Biochemist: A histidine sits amid hydrophobic side chains and glutamates on a helical face of our target, an Immunity protein 30 domain-containing protein from Cyanobacteriota.

The target sequence is: MDENTLLSILKANKLMRYREEITAFENALMELAENPNSKYLRELHLVLDDKCQHQEVMFGLIHFLESFDVKEQLQAFIDVIPSLATSAPEWTKLLHNRILNDELAYLLYQDMLNSIDSLKRDTVNRLLTGMAQQCQPVNT

Our 81-residue minibinder starts as: MSERERELRRVREFFERLERLAEEDIDRFVEALEASPLAERYPAFVKRGVQIARNMSPERRREEIREALAFLRRLAERKIQ

Structure prediction before any mutation:
């Protein structure tokens, strides 16, 4: 099945309201994982959604995103933070914190944030600072 | 015992072995993971598993490896069924 079709399956089933949606999501994710393609990294991040009913299943997508080359993963995440923070603020916080606690990733992430243009950096920093000030139970 | 039941048992034993190695001997865990059929079928997850084993603290990698193996085991069992 082609990658655009698999992405569409992830998007259509991301809320995981029924067992059918969970099964479809997981099968599509694992088929994508058989032939990883970093071209879709930005779209894959945007599948994250705070309305997802089964966070433990969505965590498979987190592991898949983290399996890509660290620079490509971080670049895709930074590129989509403004959109992702709107649709999935809790997943955005989770990824940000996982990156800050990852010995391979955190220095590169800080360097990349410092190298983006100043308007983007200010926007991203305001979003990330707002997230850090919120009290949230960590559930994963 | 049916062939399906034997295959499910082999899958369980394989993942249980990986979990024991991750706890007891992380270098042998990496060796077993890279030699397994998972390396051919799910190269991205195997690559991530090796990164976790080499670069995370023992406490954190235990949780990450258990979650990742549980996910892969669930999918392997579903394929048999």
């Amino acid at each position: 099945m082609d990658e655009n079709t698999l992405l569409s399956i992830l998007k259509a089933n991301k809320l995981m309201r029924y067992r059918e949606e969970i099964t479809a999501f997981e099968n599509a994710l694992m088929e994508l994982a058989e032939n990883p393609n970093s071209k879709y990294l930005r779209e894959l991040h945007l599948v994250l959604d705070d309305k997802c009913q089964h966070q433990e299943v969505m965590f498979g997508l987190i592991h898949f995103l983290e399996s890509f080359d660290v620079k490509e993963q971080l670049q895709a995440f930074i590129d989509v933070i403004p959109s992702l923070a709107t649709s999935a603020p809790e997943w955005t916080k989770l990824l940000h914190n996982r990156i800050l606690n990852d010995e391979l990733a955190y220095l590169l992430y800080q360097d990349m944030l410092n190298s983006i243009d100043s308007l983007k950096r200010d926007t991203v920093n305001r979003l990330l600072t707002g997230m850090a000030q919120q009290c949230q139970p960590v559930n994963t | 015992m049916s062939e399906r039941e034997r295959e499910l048992r082999r899958v369980r034993e394989f993942f249980e072995r990986l979990e024991r190695l991750a706890e007891e001997d992380i270098d042998r865990f990496v060796e077993a993971l890279e030699a397994s059929p998972l390396a051919e079928r799910y190269p991205a997850f195997v690559k991530r598993g090796v990164q976790i084993a080499r670069n995370m603290s023992p406490e954190r990698r235990r949780e990450e490896i258990r979650e990742a193996l549980a996910f892969l085991r669930r999918l392997a069992e579903r394929k048999i069924q």

Structural biologist: Every structure and binding outcome here is a prediction from a modeled interface, not a measurement. Each variant is compared with the parent sequence, the best design so far.

Biochemist: What does Gln51 to Phe do, in the binder's fourth helix?

Structural biologist: It is predicted to impair binding. The glutamine only grazes target Glu66, and the variant cannot be placed reliably, so the contacts offer no explanation.

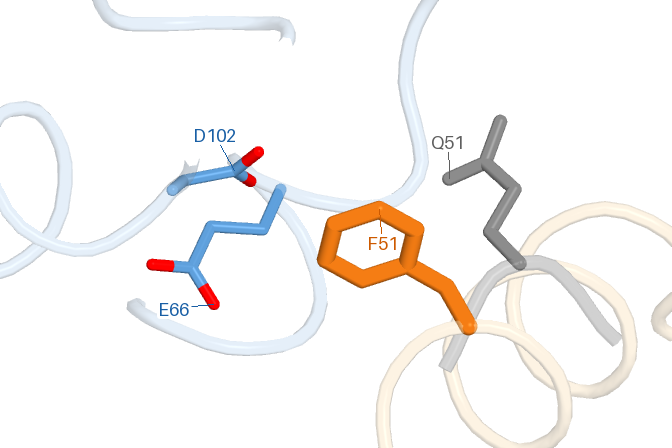
Gln51 to Phe near target Glu66 and Asp102, with the old side chain gray, the new one orange and target residues blue. Throughout, dashed lines are the polar contacts of just the one model drawn; some don't hold up in repeat predictions, and the text doesn't count them.

Biochemist: And Arg48 to Tyr, one turn away?

Structural biologist: Computed binding goes down sharply. Arg48 lies against target Glu66 and Ser67, forming a salt bridge with the glutamate. Tyrosine cannot supply that charge, a plausible cause, though the variant's pose is uncertain.

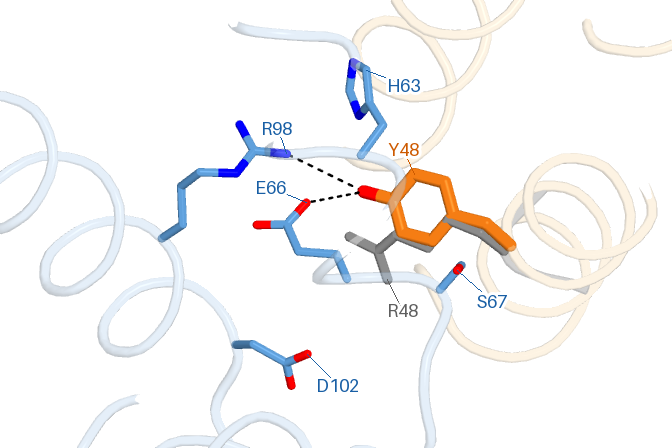
Arg48 to Tyr near target Glu66, Ser67 and Asp102.

Biochemist: What about Phe45 to Trp with Arg48 to Ala?

Structural biologist: The pair is predicted to destabilize the complex greatly, and no dependable pose emerges. Phe45 nestles against target Met30, Ala33, His63 and Phe64. Tryptophan may crowd that patch, while alanine gives up the salt bridge; either could be responsible.

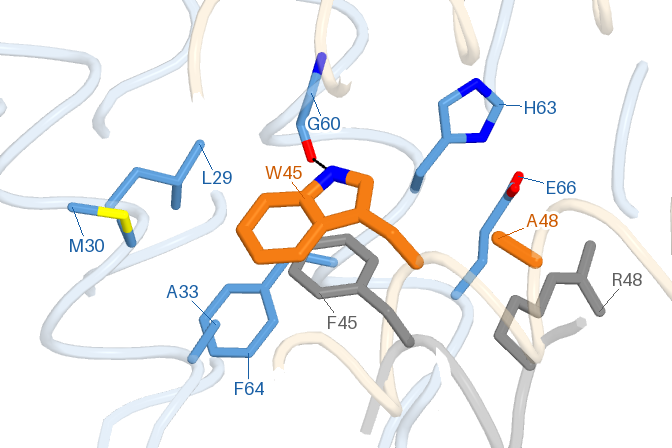
Phe45 to Trp and Arg48 to Ala near target Met30, His63, Phe64 and Glu66.

Biochemist: Tyr42 to Asn in a loop, with Arg60 to Glu in the fifth helix?

Structural biologist: That variant is inferior by the score. Tyr42 covers target Met30 and Glu34, and Arg60 hydrogen-bonds to the backbone of target Asn101. Neither replacement keeps a consistent contact.

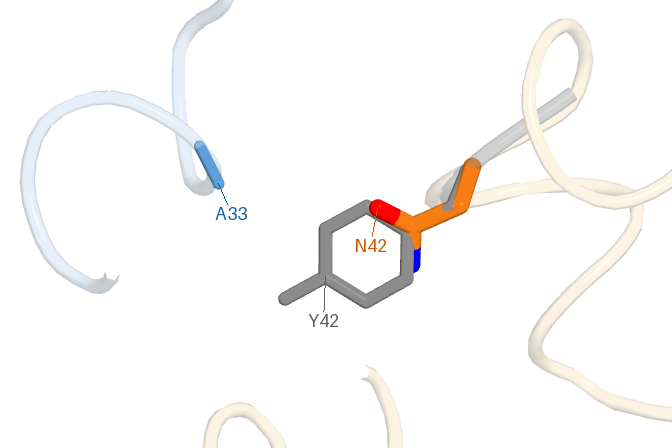
Tyr42 to Asn near target Ala33, with the old binder superimposed on the new pose.

Biochemist: How does Ala68 to Gln fare, in the fifth helix?

Structural biologist: It is predicted to improve binding and joins the parent sequence. Alanine scarcely reaches target His63, whereas glutamine's longer, polar side chain hydrogen-bonds to it, the likely benefit. Elsewhere, binder Glu67 gains a salt bridge with target Arg98, while binder Arg48 loses its bridge to Glu66.

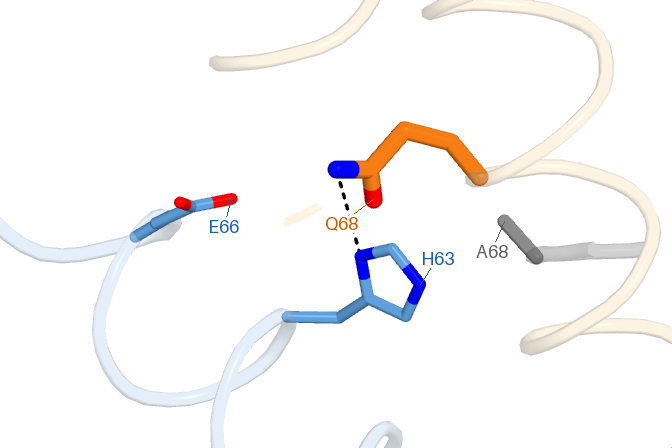
Ala68 to Gln near target His63 and Glu66.

Biochemist: Arg60 to Thr, Glu67 to Tyr and Arg78 to Ser, along that helix?

Structural biologist: By the model, this variant is far less likely to bind. The substitutions remove, respectively, the hydrogen bond to target Asn101 and the salt bridges to target Arg98 and Glu26. The replacements make little contact, and the binder shifts position.

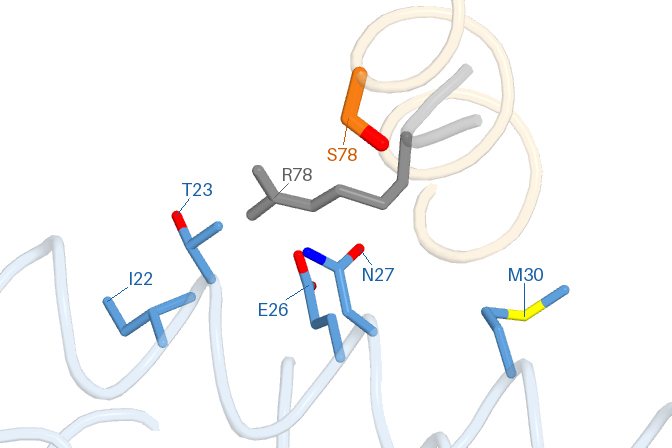
Arg78 to Ser near target Thr23, Glu26 and Asn27.

Biochemist: What of Tyr42 to Leu, Phe45 to Thr and Met56 to Trp?

Structural biologist: Computed binding falls steeply. The two original rings cover the target around Ala33, and Met56, in a loop, rests on target Leu104. Smaller replacements for the rings may bury less surface, but there is no trustworthy pose to check.

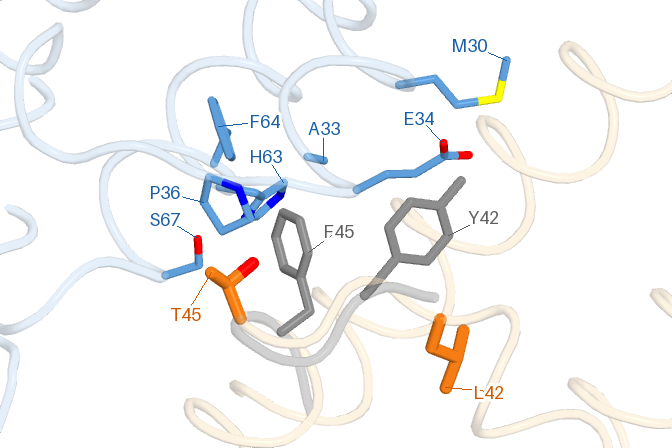
Phe45 to Thr and Tyr42 to Leu near target Met30, Ala33 and Phe64, with the variant superimposed on the earlier pose.

Biochemist: Arg78 to His and Lys79 to Arg, near the binder's C-terminus?

Structural biologist: Together they are predicted to stabilize the complex, and both carry forward. Position 78 trades its salt bridge with target Glu26 for packing against Asn27 and Met30. Arg79 pairs with target Glu34, which lysine only brushes, perhaps because arginine reaches farther. Neither can take the credit alone.

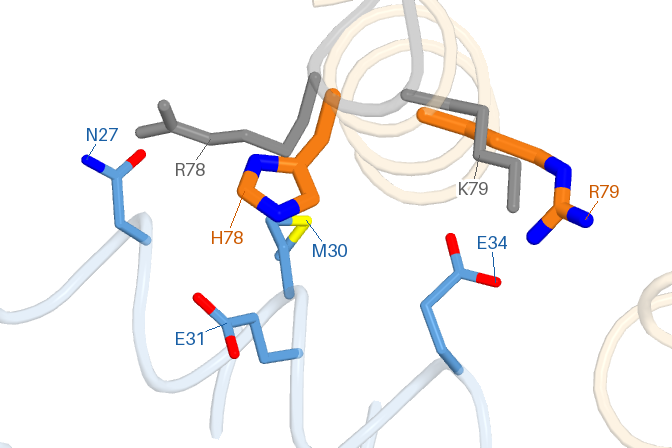
Arg78 to His and Lys79 to Arg near target Asn27, Met30 and Glu34, with the old binder superimposed on the new pose.

Biochemist: And Arg41 to Asn, in the third helix, with Arg48 to His?

Structural biologist: This is predicted to impair binding severely. In the parent sequence, Arg41 pairs with target Glu34, and Arg48 now bridges target Glu66 and Asp102. Histidine still touches Glu66, but these salt bridges vanish, suggesting that this acidic surface favors long, positive side chains.

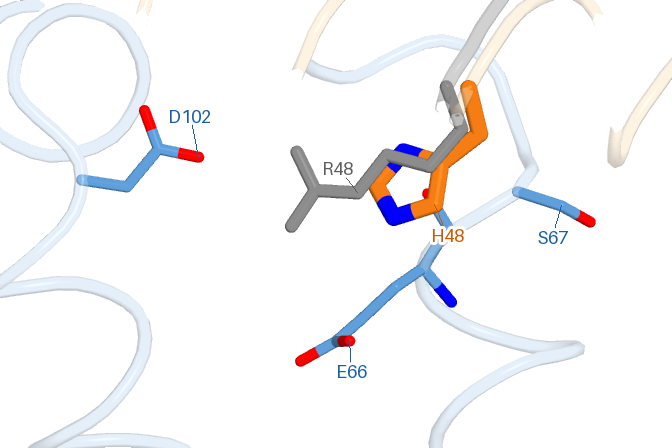
Arg48 to His near target Glu66, Ser67 and Asp102.

Biochemist: Gln51 to Glu, Glu67 to Thr and Phe71 to Trp?

Structural biologist: The result is far inferior by the score. Position 51 leaves target Leu104, and threonine loses the hydrogen bond to target His63. The bulkier ring at 71 keeps target Gly60 and His63 but exchanges Met30 and Ala33 for Leu29, possibly a poorer fit.

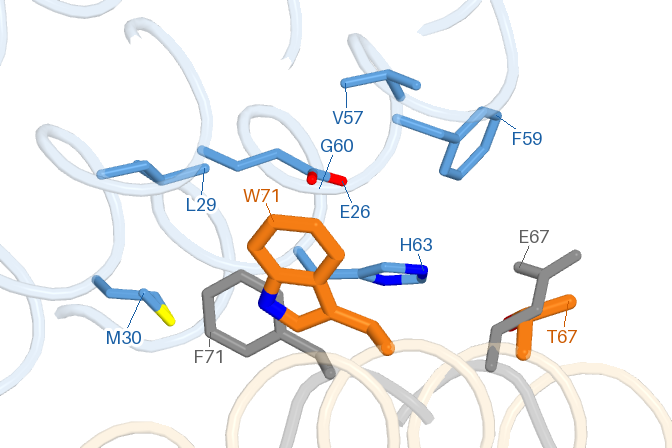
Phe71 to Trp and Glu67 to Thr near target Leu29, Met30, Gly60 and His63.

Biochemist: What happens with Glu64 to Asp, in the binder's fifth helix?

Structural biologist: Computed binding goes down. Glutamate forms a salt bridge with target Arg98, whereas aspartate makes no lasting contact. The charge is the same, so the loss of one methylene's reach probably matters.

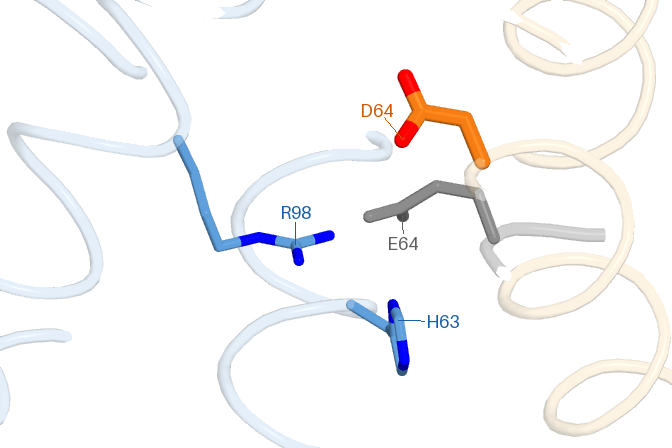
Glu64 to Asp near target His63 and Arg98.

Biochemist: Glu67 to Ser, Arg74 to Leu and Leu75 to Met?

Structural biologist: They are predicted to destabilize the complex markedly. Serine preserves the hydrogen bond to target His63 but not the packing. Methionine keeps target Met30 and loses Ala33, while leucine at 74 removes a positive charge near target Glu26. These small losses may add up.

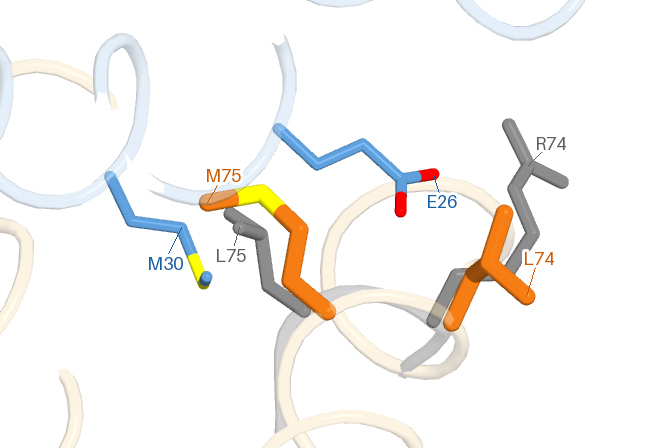
Leu75 to Met and Arg74 to Leu near target Glu26 and Met30, with the old binder superimposed on the new pose.

Biochemist: How about Asn55 to Ile with Glu67 to Leu?

Structural biologist: The model makes binding much less likely. Position 55 still meets target Leu104, and position 67 still meets target His63, but leucine cannot hydrogen-bond to the histidine. That alone may not explain so large a drop.

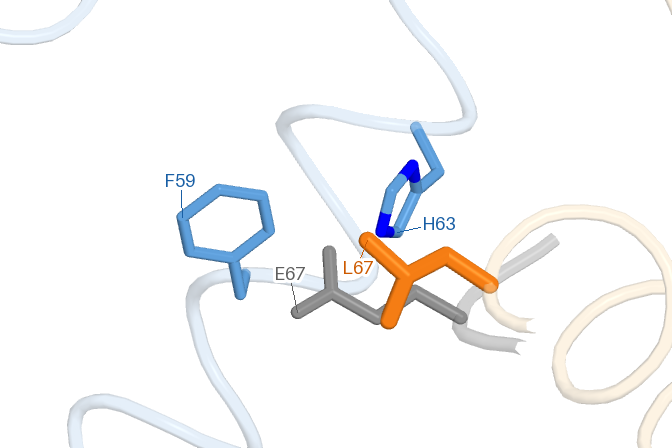
Glu67 to Leu near target Phe59 and His63.

Biochemist: Ala44 to Gly, Met56 to Phe and Leu75 to Val?

Structural biologist: Computed binding goes up substantially, and all three enter the parent sequence. Phe56 leans on target Asp102, where methionine has no regular partner. Val75 retains target Met30 and Ala33 and adds Glu34, perhaps because a shorter side chain lets the helices approach. Position 44 skims target Ser67 either way. Their contributions cannot be separated.

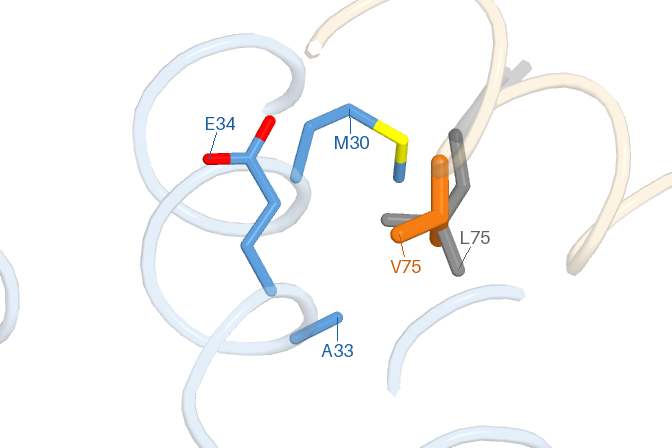
Leu75 to Val near target Met30, Ala33 and Glu34.

Biochemist: What does Arg48 to Tyr do in this background?

Structural biologist: It is predicted to impair binding. Tyrosine stays against target Glu66, but the salt bridges to Glu66 and Asp102 disappear. Packing apparently cannot replace arginine's charge, even with the target's positive Arg98 nearby.

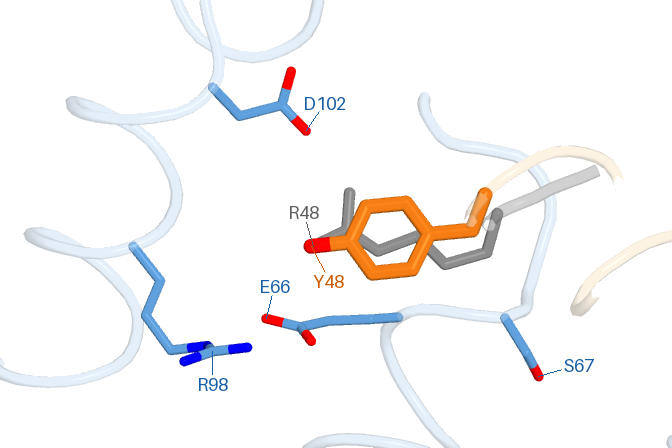
Arg48 to Tyr near target Glu66, Arg98 and Asp102.

Biochemist: Gly44 to Leu, Lys47 to His and Glu64 to Trp?

Structural biologist: By the score, that is greatly inferior. Leucine presses against target Ser67, histidine loses a faint contact with target Asp69, and tryptophan lies on target Arg98 without glutamate's salt bridge. The pose moves, possibly to accommodate the added bulk.

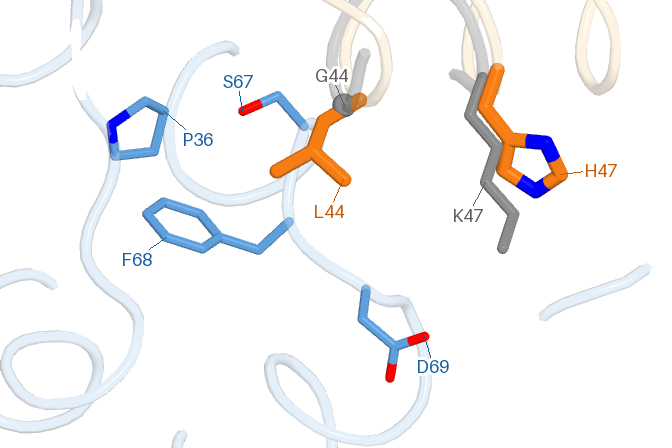
Gly44 to Leu and Lys47 to His near target Pro36, Ser67 and Asp69.

Biochemist: And Gly44 to Thr with Gln51 to His?

Structural biologist: Computed binding is essentially unchanged, so the parent sequence stays. Threonine, like glycine, hardly engages the target. Histidine keeps glutamine's hydrogen bond to target Asp102 and adds packing there and on Leu104, with no net gain for the pair.

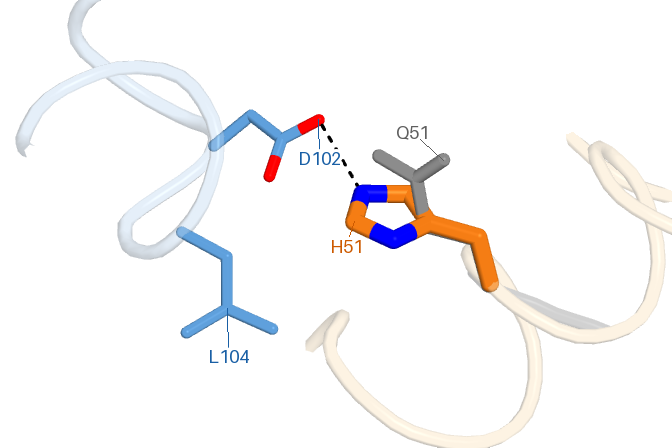
Gln51 to His near target Asp102 and Leu104.

Biochemist: Leu33 to Ile, Lys47 to Arg and Glu63 to Gly?

Structural biologist: The variant is about equal by the score and is not retained. Binder positions 33 and 63 stay off the interface. Arg47 gains a salt bridge with target Asp102 and contacts with Val70 and Leu104, but binder Phe45 loses its packing, which may cancel the benefit.

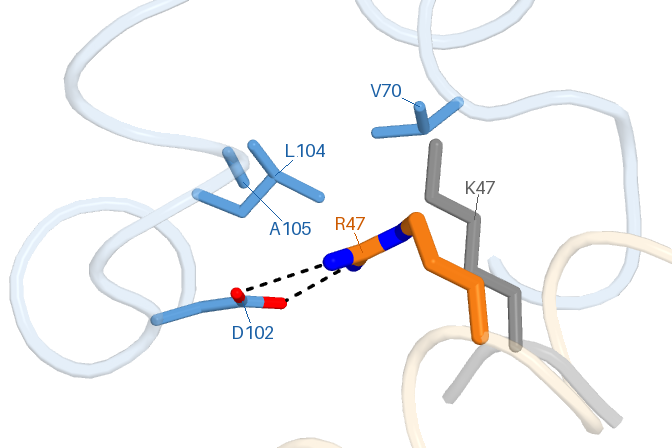
Lys47 to Arg near target Val70, Asp102 and Leu104, with the old binder superimposed on the new pose.

Biochemist: What about Glu16 to Asp, Phe45 to Asn and Gln51 to His?

Structural biologist: Predicted binding holds level, and the parent sequence stands. Position 16 makes no stable target contact. Asparagine gives up the ring's packing against target Ala33, Phe64 and Ser67, while His51 again adds contact with target Asp102 and Leu104. Either histidine compensates, or Phe45 matters less here than its contacts suggest.

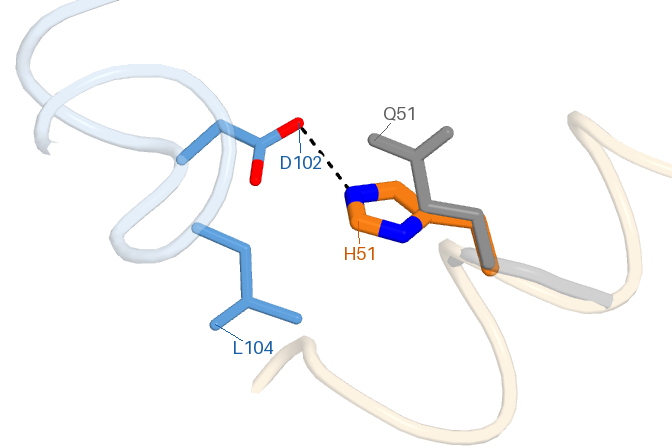
Gln51 to His beside target Asp102 and Leu104.

Biochemist: Which design comes out best overall?

Structural biologist: The one combining Ala44 to Gly, Met56 to Phe, Ala68 to Gln, Leu75 to Val, Arg78 to His and Lys79 to Arg. It is far superior to the start by the score, with a confidently predicted interface.

Its sequence is: MSERERELRRVREFFERLERLAEEDIDRFVEALEASPLAERYPGFVKRGVQIARNFSPERRREEIREQLAFLRRVAEHRIQ

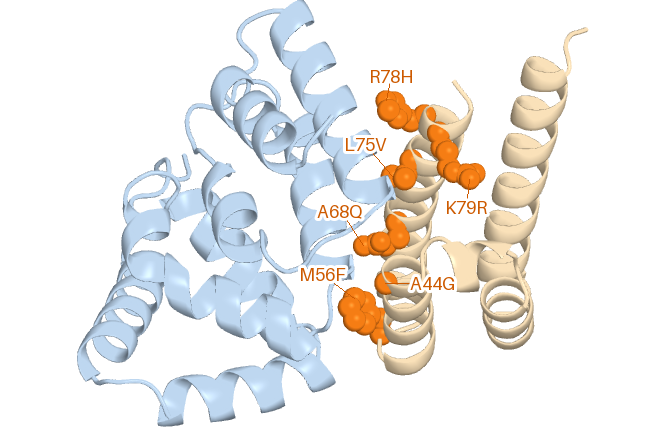
The final complex, with the target pale blue, the binder pale orange and side chains that differ from the start as orange spheres.

Biochemist: So what does this target want from a binder?

Structural biologist: The predictions favor a hydrophobic center ringed by polar partners. Binder Phe71 and Val75 cover the target around Met30 and Ala33, and binder Gln68 hydrogen-bonds to target His63, the only gain traced to a single substitution. Charge and reach both appear important: arginine at 48 for target Glu66 and Asp102, and glutamate at 64 for target Arg98. At the edges, the favored design sets His78 and Arg79 against target Glu34, and Phe56 and a hydrogen-bond donor at 51 against target Asp102.

The predictions disfavor removing the charge at binder position 48, shortening 64 or putting phenylalanine at 51. Every variant replacing binder Glu67, or enlarging Phe45 or Phe71 to tryptophan, also fares much worse in the model, though always alongside other substitutions.